Interviewer: The target is an isochorismatase-like domain-containing protein from Pseudomonas fluorescens.

Target sequence: MHQALPIIDIQPSFTPPQWLIDGTRTLIGTLPSAATVERHDESKTPFQKQLGWHPAPDDDSLIQADRIFIKHGYAPSPQTIEFLQSLKVERVLVCGLQTDTCCLAAGFALFGRREQRQPYPHCAAH

Starting binder: MIVEIFLERALVILEERDGRLRSRLYPMENGRPNFDKLKSDMTFPVEEKLEGFFFLLRNFPEYFQ

Structure prediction before any mutation:
Amino acid sequence: MHQALPIIDIQPSFTPPQWLIDGTRTLIGTLPSAATVERHDESKTPFQKQLGWHPAPDDDSLIQADRIFIKHGYAPSPQTIEFLQSLKVERVLVCGLQTDTCCLAAGFALFGRREQRQPYPHCAAH
Amino acid sequence: MIVEIFLERALVILEERDGRLRSRLYPMENGRPNFDKLKSDMTFPVEEKLEGFFFLLRNFPEYFQ
Repeated sequence: MHQALPIIDIQPSFTPPQWLIDGTRTLIGTLPSAATVERHDESKTPFQKQLGWHPAPDDDSLIQADRIFIKHGYAPSPQTIEFLQSLKVERVLVCGLQTDTCCLAAGFALFGRREQRQPYPHCAAH
Repeated sequence: MIVEIFLERALVILEERDGRLRSRLYPMENGRPNFDKLKSDMTFPVEEKLEGFFFLLRNFPEYFQ
């Protein structure tokens, strides 16, 4: 069975519950995994203006995934999506937080071809 | 390909076959999906994935934070 595990922003700034950290850690040992980390850059994604709060600019993943991708926005970077698609897996388990909309967007982003793709809006628009 | 998205209040399962993307939404209850209470089951061309994404947010907002 070929599965991949994208892990969305399980990092100290978002105070993930321990059960999510523990559950995710039990999965990464046998699955190709990619963790995203939101590092704040107000010029790229204005979390402070939009939410009155922001993650740390130097935050790190709490999950030791096979690959770690820094992002400055609600959606995963194109590099993250390209890596996951390159694995050509049959099943993808998306886990993470901040927000449920960002996790949902990450899942939908894995389908479709580049030339057929439309840009996703920032998650904050919802 | 099957993508399973585990959220606080929902499990969303996305599956593509023959250029069509199926989205299913199940409630999460007590940390487990309740597969008997399917809330949404939509199939659409994969090119319309953005419409499918916003359909879930607009019509089932109680499942997303």

Designer: Every structure and every effect on binding described here comes from computation, not experiment.

Interviewer: The first design changes binder phenylalanine 53 to serine and phenylalanine 64 to threonine. Phe53, in the helix, packs against target Thr101, Leu104, Ala105 and Phe108, and Phe64, in a loop, against Asp100 and Leu104. Is this a predicted improvement or regression?

Designer: An improvement, and it becomes the current lead. Ser53 keeps contact with target Phe108 and hydrogen-bonds to Tyr120, while Thr64 only grazes Thr99 and Asp100. Shedding bulk may let the binder settle differently, as its Ile5 now reaches target Phe108, but neither mutation can be credited alone.

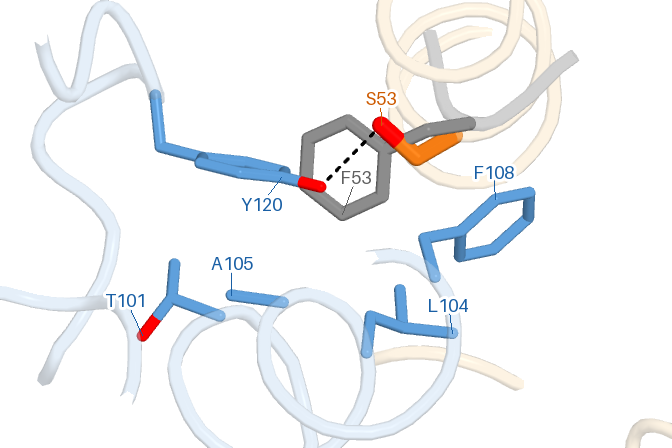
Phenylalanine 53 to serine near target Leu104, Phe108 and Tyr120, with the old side chain gray, the new one orange and target residues blue. The close-ups each come from a single predicted structure, whose polar contacts are dashed; the discussion ignores those that don't recur across predictions.

Interviewer: Next is leucine 50 to tyrosine, in the helix, where the leucine contacts target Glu115, Pro119 and Tyr120. Which way does predicted binding move?

Designer: Essentially neither way, so the lead stays. Tyr50 lies against target Phe108, Ala109, Gln116 and Gln118, while binder Phe54 loses target Tyr120. The gains and losses seem to cancel.

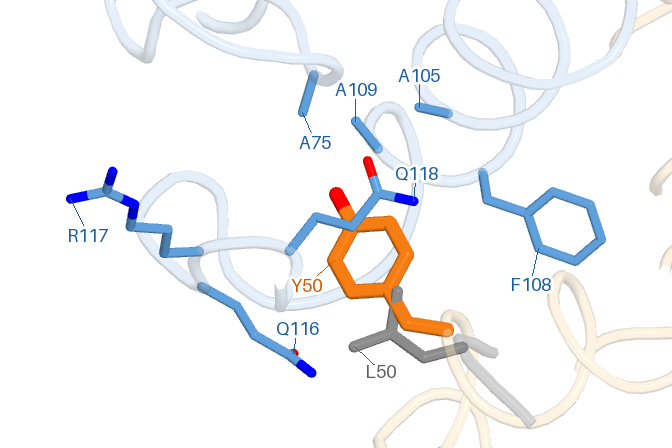
Leucine 50 to tyrosine, with target Phe108, Ala109, Gln116 and Gln118.

Interviewer: Now leucine 21 to isoleucine, leucine 50 to glutamate and serine 53 to phenylalanine. Leu21, on a strand, touches target Phe108 and Phe111, Leu50 the stretch around Pro119, and Ser53 both Phe108 and Tyr120. Do these impair predicted binding?

Designer: Yes, and they are dropped. Phe53 packs broadly again, but Ile21 loses target Phe108 and Glu50 hardly reaches Gln116 or Tyr120. A charge may be a poor substitute for leucine's packing, though the effects can't be separated.

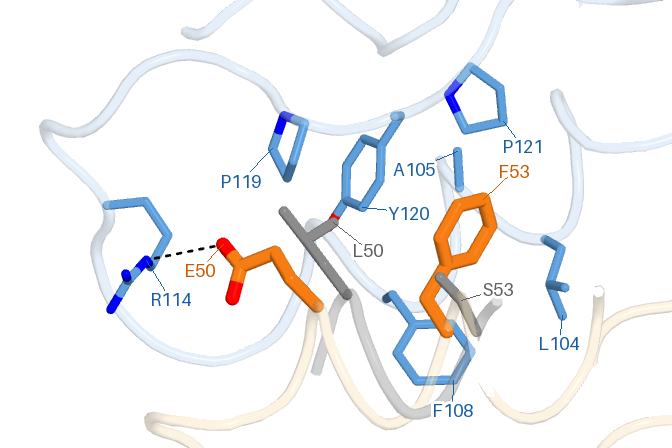
Serine 53 to phenylalanine and leucine 50 to glutamate, with target Leu104, Phe108, Pro119 and Tyr120.

Interviewer: Take leucine 7 to arginine, leucine 21 to valine and phenylalanine 54 to tyrosine. Loop residue Leu7 rests on target Thr99 and Leu104, Leu21 on Phe108 and Phe111, and helical Phe54 on Pro119, Tyr120 and Pro121. Better or worse in the prediction?

Designer: Far worse, with no reliable placement on the target. Charge beside target Leu104, a shorter side chain at 21 or the added hydroxyl at 54 could each disturb nonpolar packing.

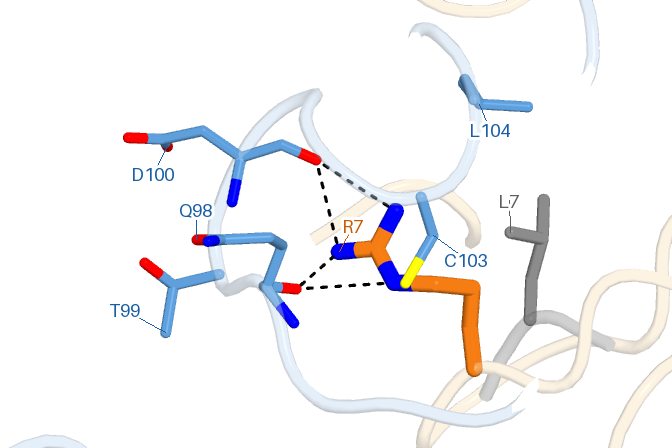
Leucine 7 to arginine, with target Thr99, Asp100 and Leu104.

Interviewer: Another design combines glutamate 4 to isoleucine, leucine 50 to tyrosine and leucine 57 to methionine. Glu4, on the first strand, forms a salt bridge with target Arg91. Leu50 contacts Glu115, Pro119 and Tyr120, and helical Leu57 contacts Asp100, Leu104 and Pro121. Where does predicted binding go?

Designer: Upward, making this the current lead. Ile4 gives up the salt bridge but keeps the packing on target Arg91 and Leu93 and the backbone hydrogen bonds to Val92 and Val94. Tyr50 spreads over Ala109 and Gln116 through Tyr120, and Met57 meets Thr101 and Tyr120. Isoleucine's preference for strands may help. Tyr50 was neutral alone, so the gain probably needs at least one of its companions.

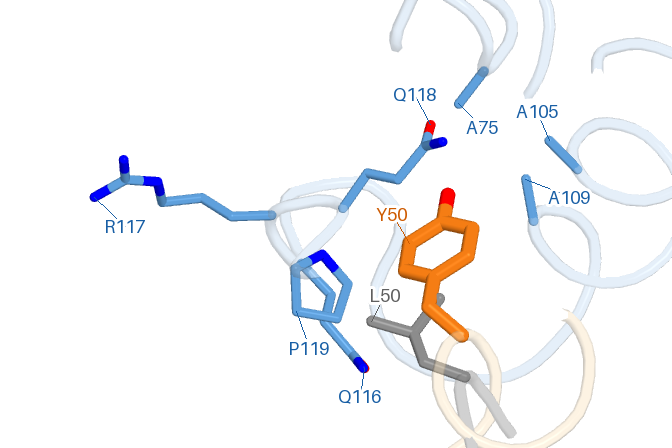
Leucine 50 to tyrosine, with target Ala109, Gln116, Arg117 and Pro119.

Interviewer: What about glutamate 8 to lysine, phenylalanine 54 to arginine and glutamine 65 to methionine? Loop residue Glu8 brushes target Thr99, Phe54 lies on Tyr120, and terminal Gln65 has no lasting contact. Is predicted binding harmed?

Designer: Yes, severely, and no convincing complex emerges. Replacing an aromatic contact with a charge is one suspect, but this design can't single it out.

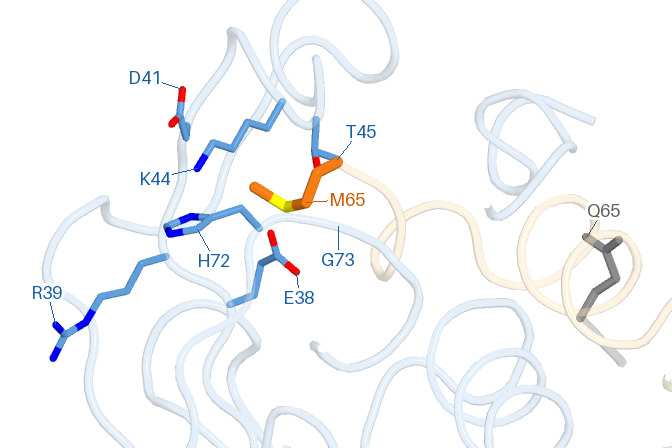
Glutamine 65 to methionine, overlaid on the earlier design's pose, with target Glu38, Arg39 and His72.

Interviewer: Then isoleucine 5 to valine. From the first strand, Ile5 packs against target Val94, Cys103, Leu104 and Gly107. A modelled improvement or regression?

Designer: A large regression, leaving the binder without a dependable position. Valine is only one carbon smaller, which suggests this hydrophobic spot between the target's strand and helix needs isoleucine's full reach.

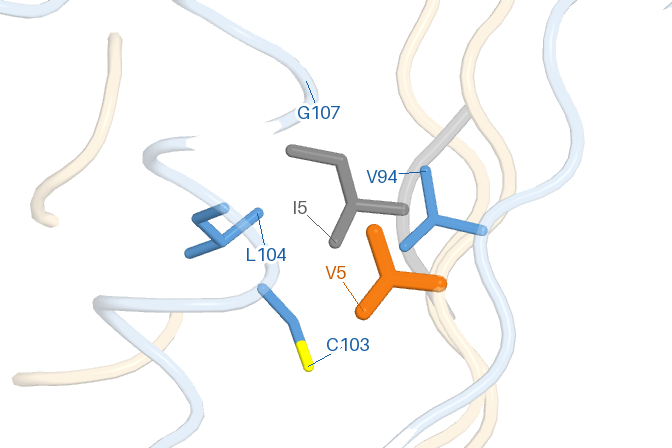
Isoleucine 5 to valine, with target Val94, Cys103, Leu104 and Gly107.

Interviewer: Consider serine 40 to asparagine, phenylalanine 54 to arginine and glutamine 65 to methionine. Strand residue Ser40 and Gln65 make no consistent contact, while Phe54 touches target Tyr120. What is the predicted direction?

Designer: Sharply downward, with no trustworthy pose. Arg54 and Met65 have now shared two setbacks, which casts suspicion on them and says little about Asn40.

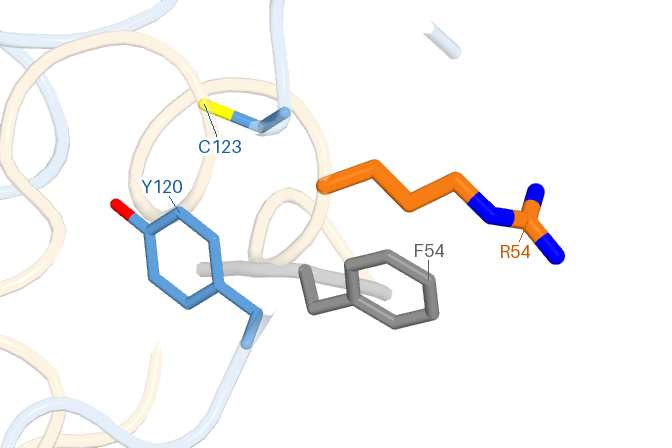
Phenylalanine 54 to arginine, overlaid on the earlier design's pose, with target Tyr120 and Cys123.

Interviewer: Now isoleucine 2 to glutamine, on the first strand. Ile2 packs on target Arg91, and its backbone pairs with Glu90 and Val92. Does this impair predicted binding?

Designer: No, it improves it, and this becomes the current lead. Gln2 keeps the backbone pairing and hydrogen-bonds to target Arg91, whose charged tip probably suits an amide better than a hydrocarbon. Elsewhere, binder Val46 gains target Gly112, Leu56 regains Leu104, and Thr64 trades its Leu104 contact for a hydrogen bond to Thr99.

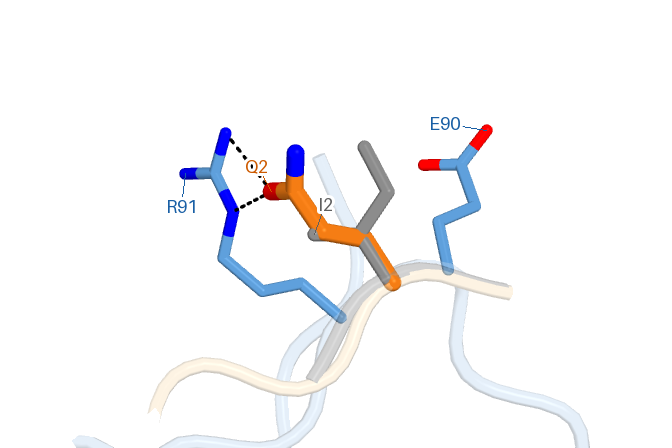
Isoleucine 2 to glutamine, with target Glu90 and Arg91.

Interviewer: How does glutamate 8 to lysine compare on its own, given that Glu8 only skims target Thr99?

Designer: It is predicted to be far worse, and the docking becomes uncertain. That faint contact doesn't explain it. The charge reversal might unsettle the binder's own loop.

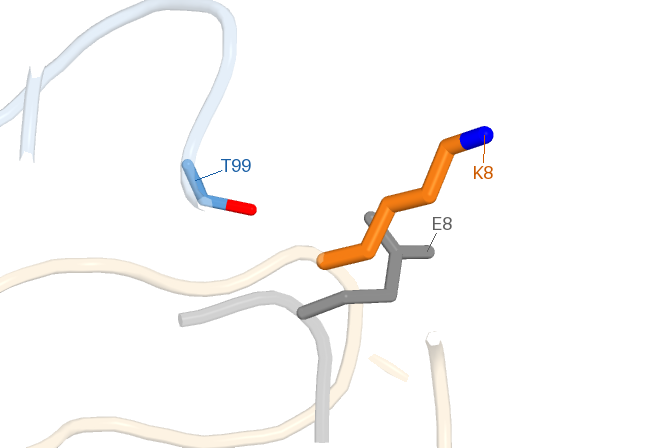
Glutamate 8 to lysine, with target Thr99.

Interviewer: And glutamine 65 to methionine alone? In the current lead, Gln65 rests against target Asp100. Which way does the prediction go?

Designer: Steeply down, with no credible bound arrangement. A polar residue may suit the acidic Asp100 better, but the contacts hardly account for so large an effect.

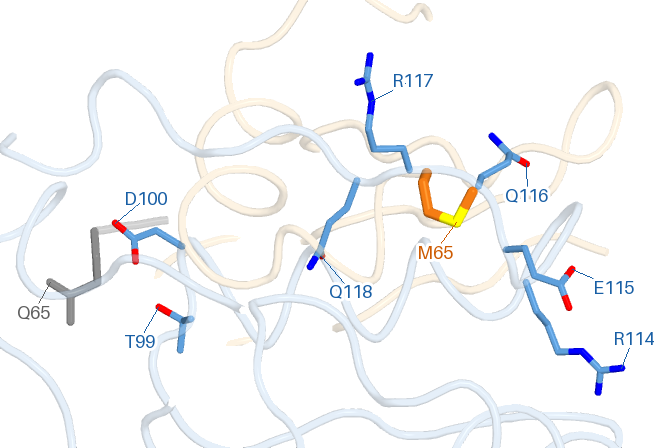
Glutamine 65 to methionine, overlaid on the earlier design's pose, with target Thr99, Asp100 and Gln116.

Interviewer: Next come serine 23 to alanine, phenylalanine 54 to arginine and glutamine 65 to methionine. Strand residue Ser23 grazes target Phe108, Phe54 now contacts Cys123, and Gln65 meets Asp100. Does modelled binding suffer?

Designer: Yes, heavily, and the binder finds no clear placement. Met65 does that by itself, so Ala23 can't be judged.

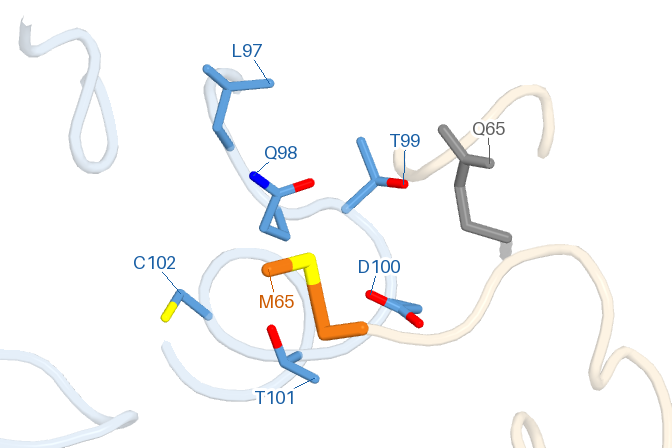
Glutamine 65 to methionine, overlaid on the earlier design's pose, with target Thr99, Asp100 and Thr101.

Interviewer: Take just phenylalanine 54 to arginine, replacing the ring that packs on target Cys123. Is that a predicted gain or loss?

Designer: A large loss, again without a reliable complex, so this mutation is damaging by itself. The position probably needs a nonpolar side chain, either against the target or to support the binder's own fold.

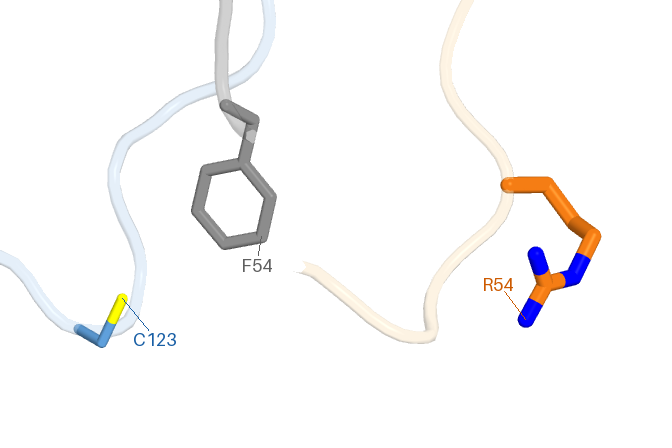
Phenylalanine 54 to arginine, overlaid on the earlier design's pose, with target Cys123.

Interviewer: Suppose the current lead takes glutamate 8 to lysine, phenylalanine 54 to arginine and glutamine 65 to methionine together, at the contacts with target Thr99, Cys123 and Asp100. Where does expected binding head?

Designer: Far downward, with no settled pose. Each is harmful alone, and nothing suggests they compensate for one another.

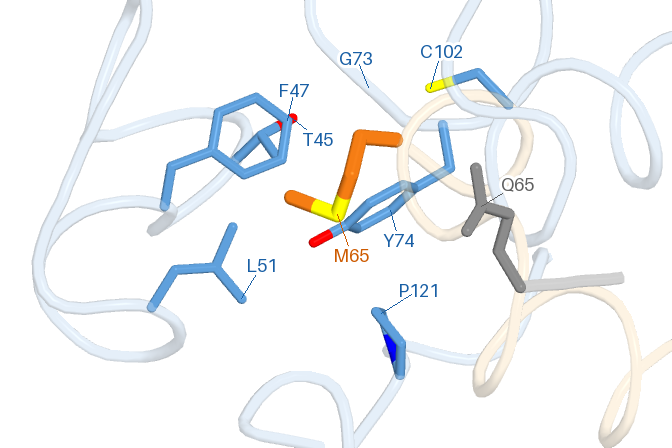
Glutamine 65 to methionine, overlaid on the earlier design's pose, with target Phe47, Tyr74 and Cys102.

Interviewer: What of glutamate 8 to lysine, serine 23 to alanine and phenylalanine 54 to arginine? The originals lightly touch target Thr99 and Phe108 and pack on Cys123, respectively. Is predicted binding weakened?

Designer: Yes, greatly, and the complex is unresolved. Either Lys8 or Arg54 would probably suffice, and Ala23 offers no rescue.

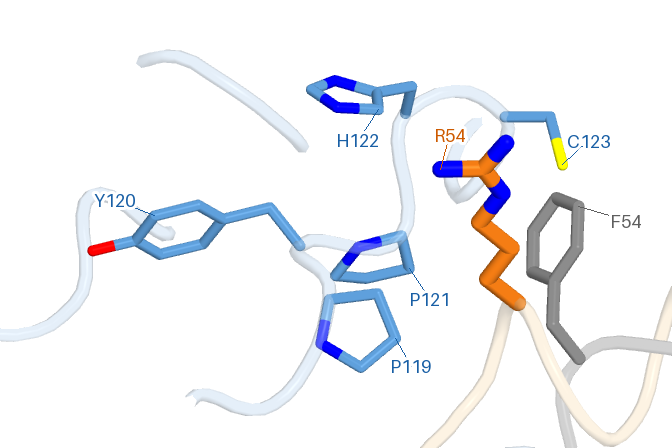
Phenylalanine 54 to arginine, overlaid on the earlier design's pose, with target Tyr120, Pro121 and Cys123.

Interviewer: Now leucine 21 to valine, lysine 49 to arginine and leucine 56 to valine. Leu21 and helical Lys49 both pack on target Phe108 and Phe111, with Lys49 also hydrogen-bonding to the backbone of Ala109, Phe111 and Arg113. Helical Leu56 covers Leu104 and Phe108. A predicted improvement or regression?

Designer: A large regression, with no dependable docking. The valines may fall short of the hydrophobic face, and arginine's broad tip may not fit where lysine's amine meets the backbone at the end of the target helix. Their shares are unknown.

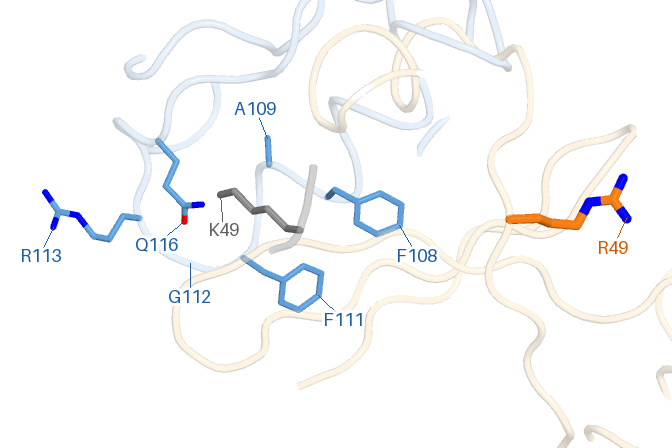
Lysine 49 to arginine, overlaid on the earlier design's pose, with target Phe108, Ala109, Phe111 and Arg113.

Interviewer: Consider phenylalanine 6 to histidine, glutamate 47 to methionine and glutamine 65 to leucine. Phe6, on the first strand, packs on target Leu93, loop residue Glu47 hydrogen-bonds to Gln116 through a backbone group, and Gln65 contacts Asp100. How does predicted binding shift?

Designer: Strongly downward, so the lead stands. His6 keeps its backbone bond to target Val94 but leaves Leu93 for Trp19, Met47 loses steady contact, and Leu65 scarcely reaches Asp100. Binder Lys49 also loses its packing on target Phe111 and its bond to Arg113. The interface seems to loosen in several places, with no single mutation accountable.

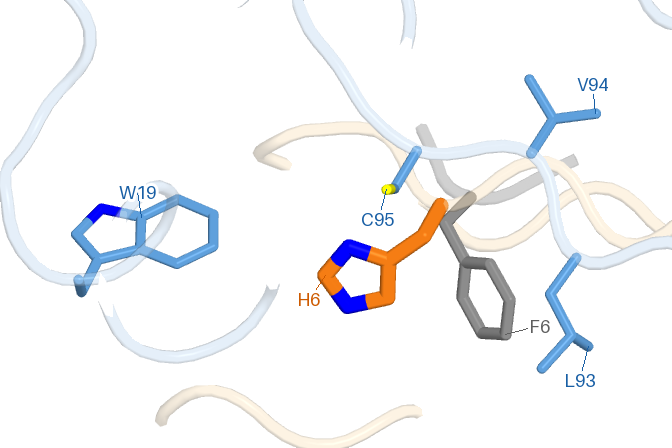
Phenylalanine 6 to histidine, with target Trp19, Leu93 and Val94.

Interviewer: Which design is best overall?

Designer: The one carrying Gln2, Ile4, Tyr50, Ser53, Met57 and Thr64. It is predicted to bind far better than the start, with a confidently modelled interface.

Its sequence: MQVIIFLERALVILEERDGRLRSRLYPMENGRPNFDKLKSDMTFPVEEKYEGSFFLMRNFPEYTQ

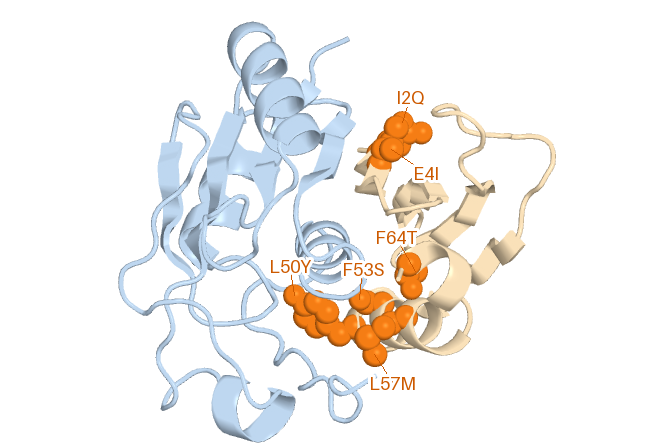
The whole final complex, with the target pale blue, the binder pale orange and side chains that differ from the start as orange spheres.

Interviewer: What does this target want from a binder?

Designer: The predictions favor a strand whose backbone, at binder positions 2, 4 and 6, pairs with target Glu90, Val92 and Val94. Along it they favor a polar glutamine at 2 for target Arg91 and a full-sized isoleucine at 5. Nonpolar Ile4 and Phe6 cover target Leu93, and a salt bridge from position 4 appears dispensable.

They also favor hydrophobic cover for target Leu104, Phe108 and Phe111, supplied by binder Val3, Leu7, Leu14, Leu21 and Leu56, with Lys49 bonding to the backbone where that helix ends. Binder Phe54 and Gln65 are worth keeping. The small Ser53 and Thr64, like Ile4, Tyr50 and Met57, are supported only in combination.

The clearest things to avoid are valine at 5, lysine at 8, arginine at 54 and methionine at 65, each predicted to be very damaging alone. Shortening the leucines that face the target helix also looks risky, though that evidence comes only from combined mutations.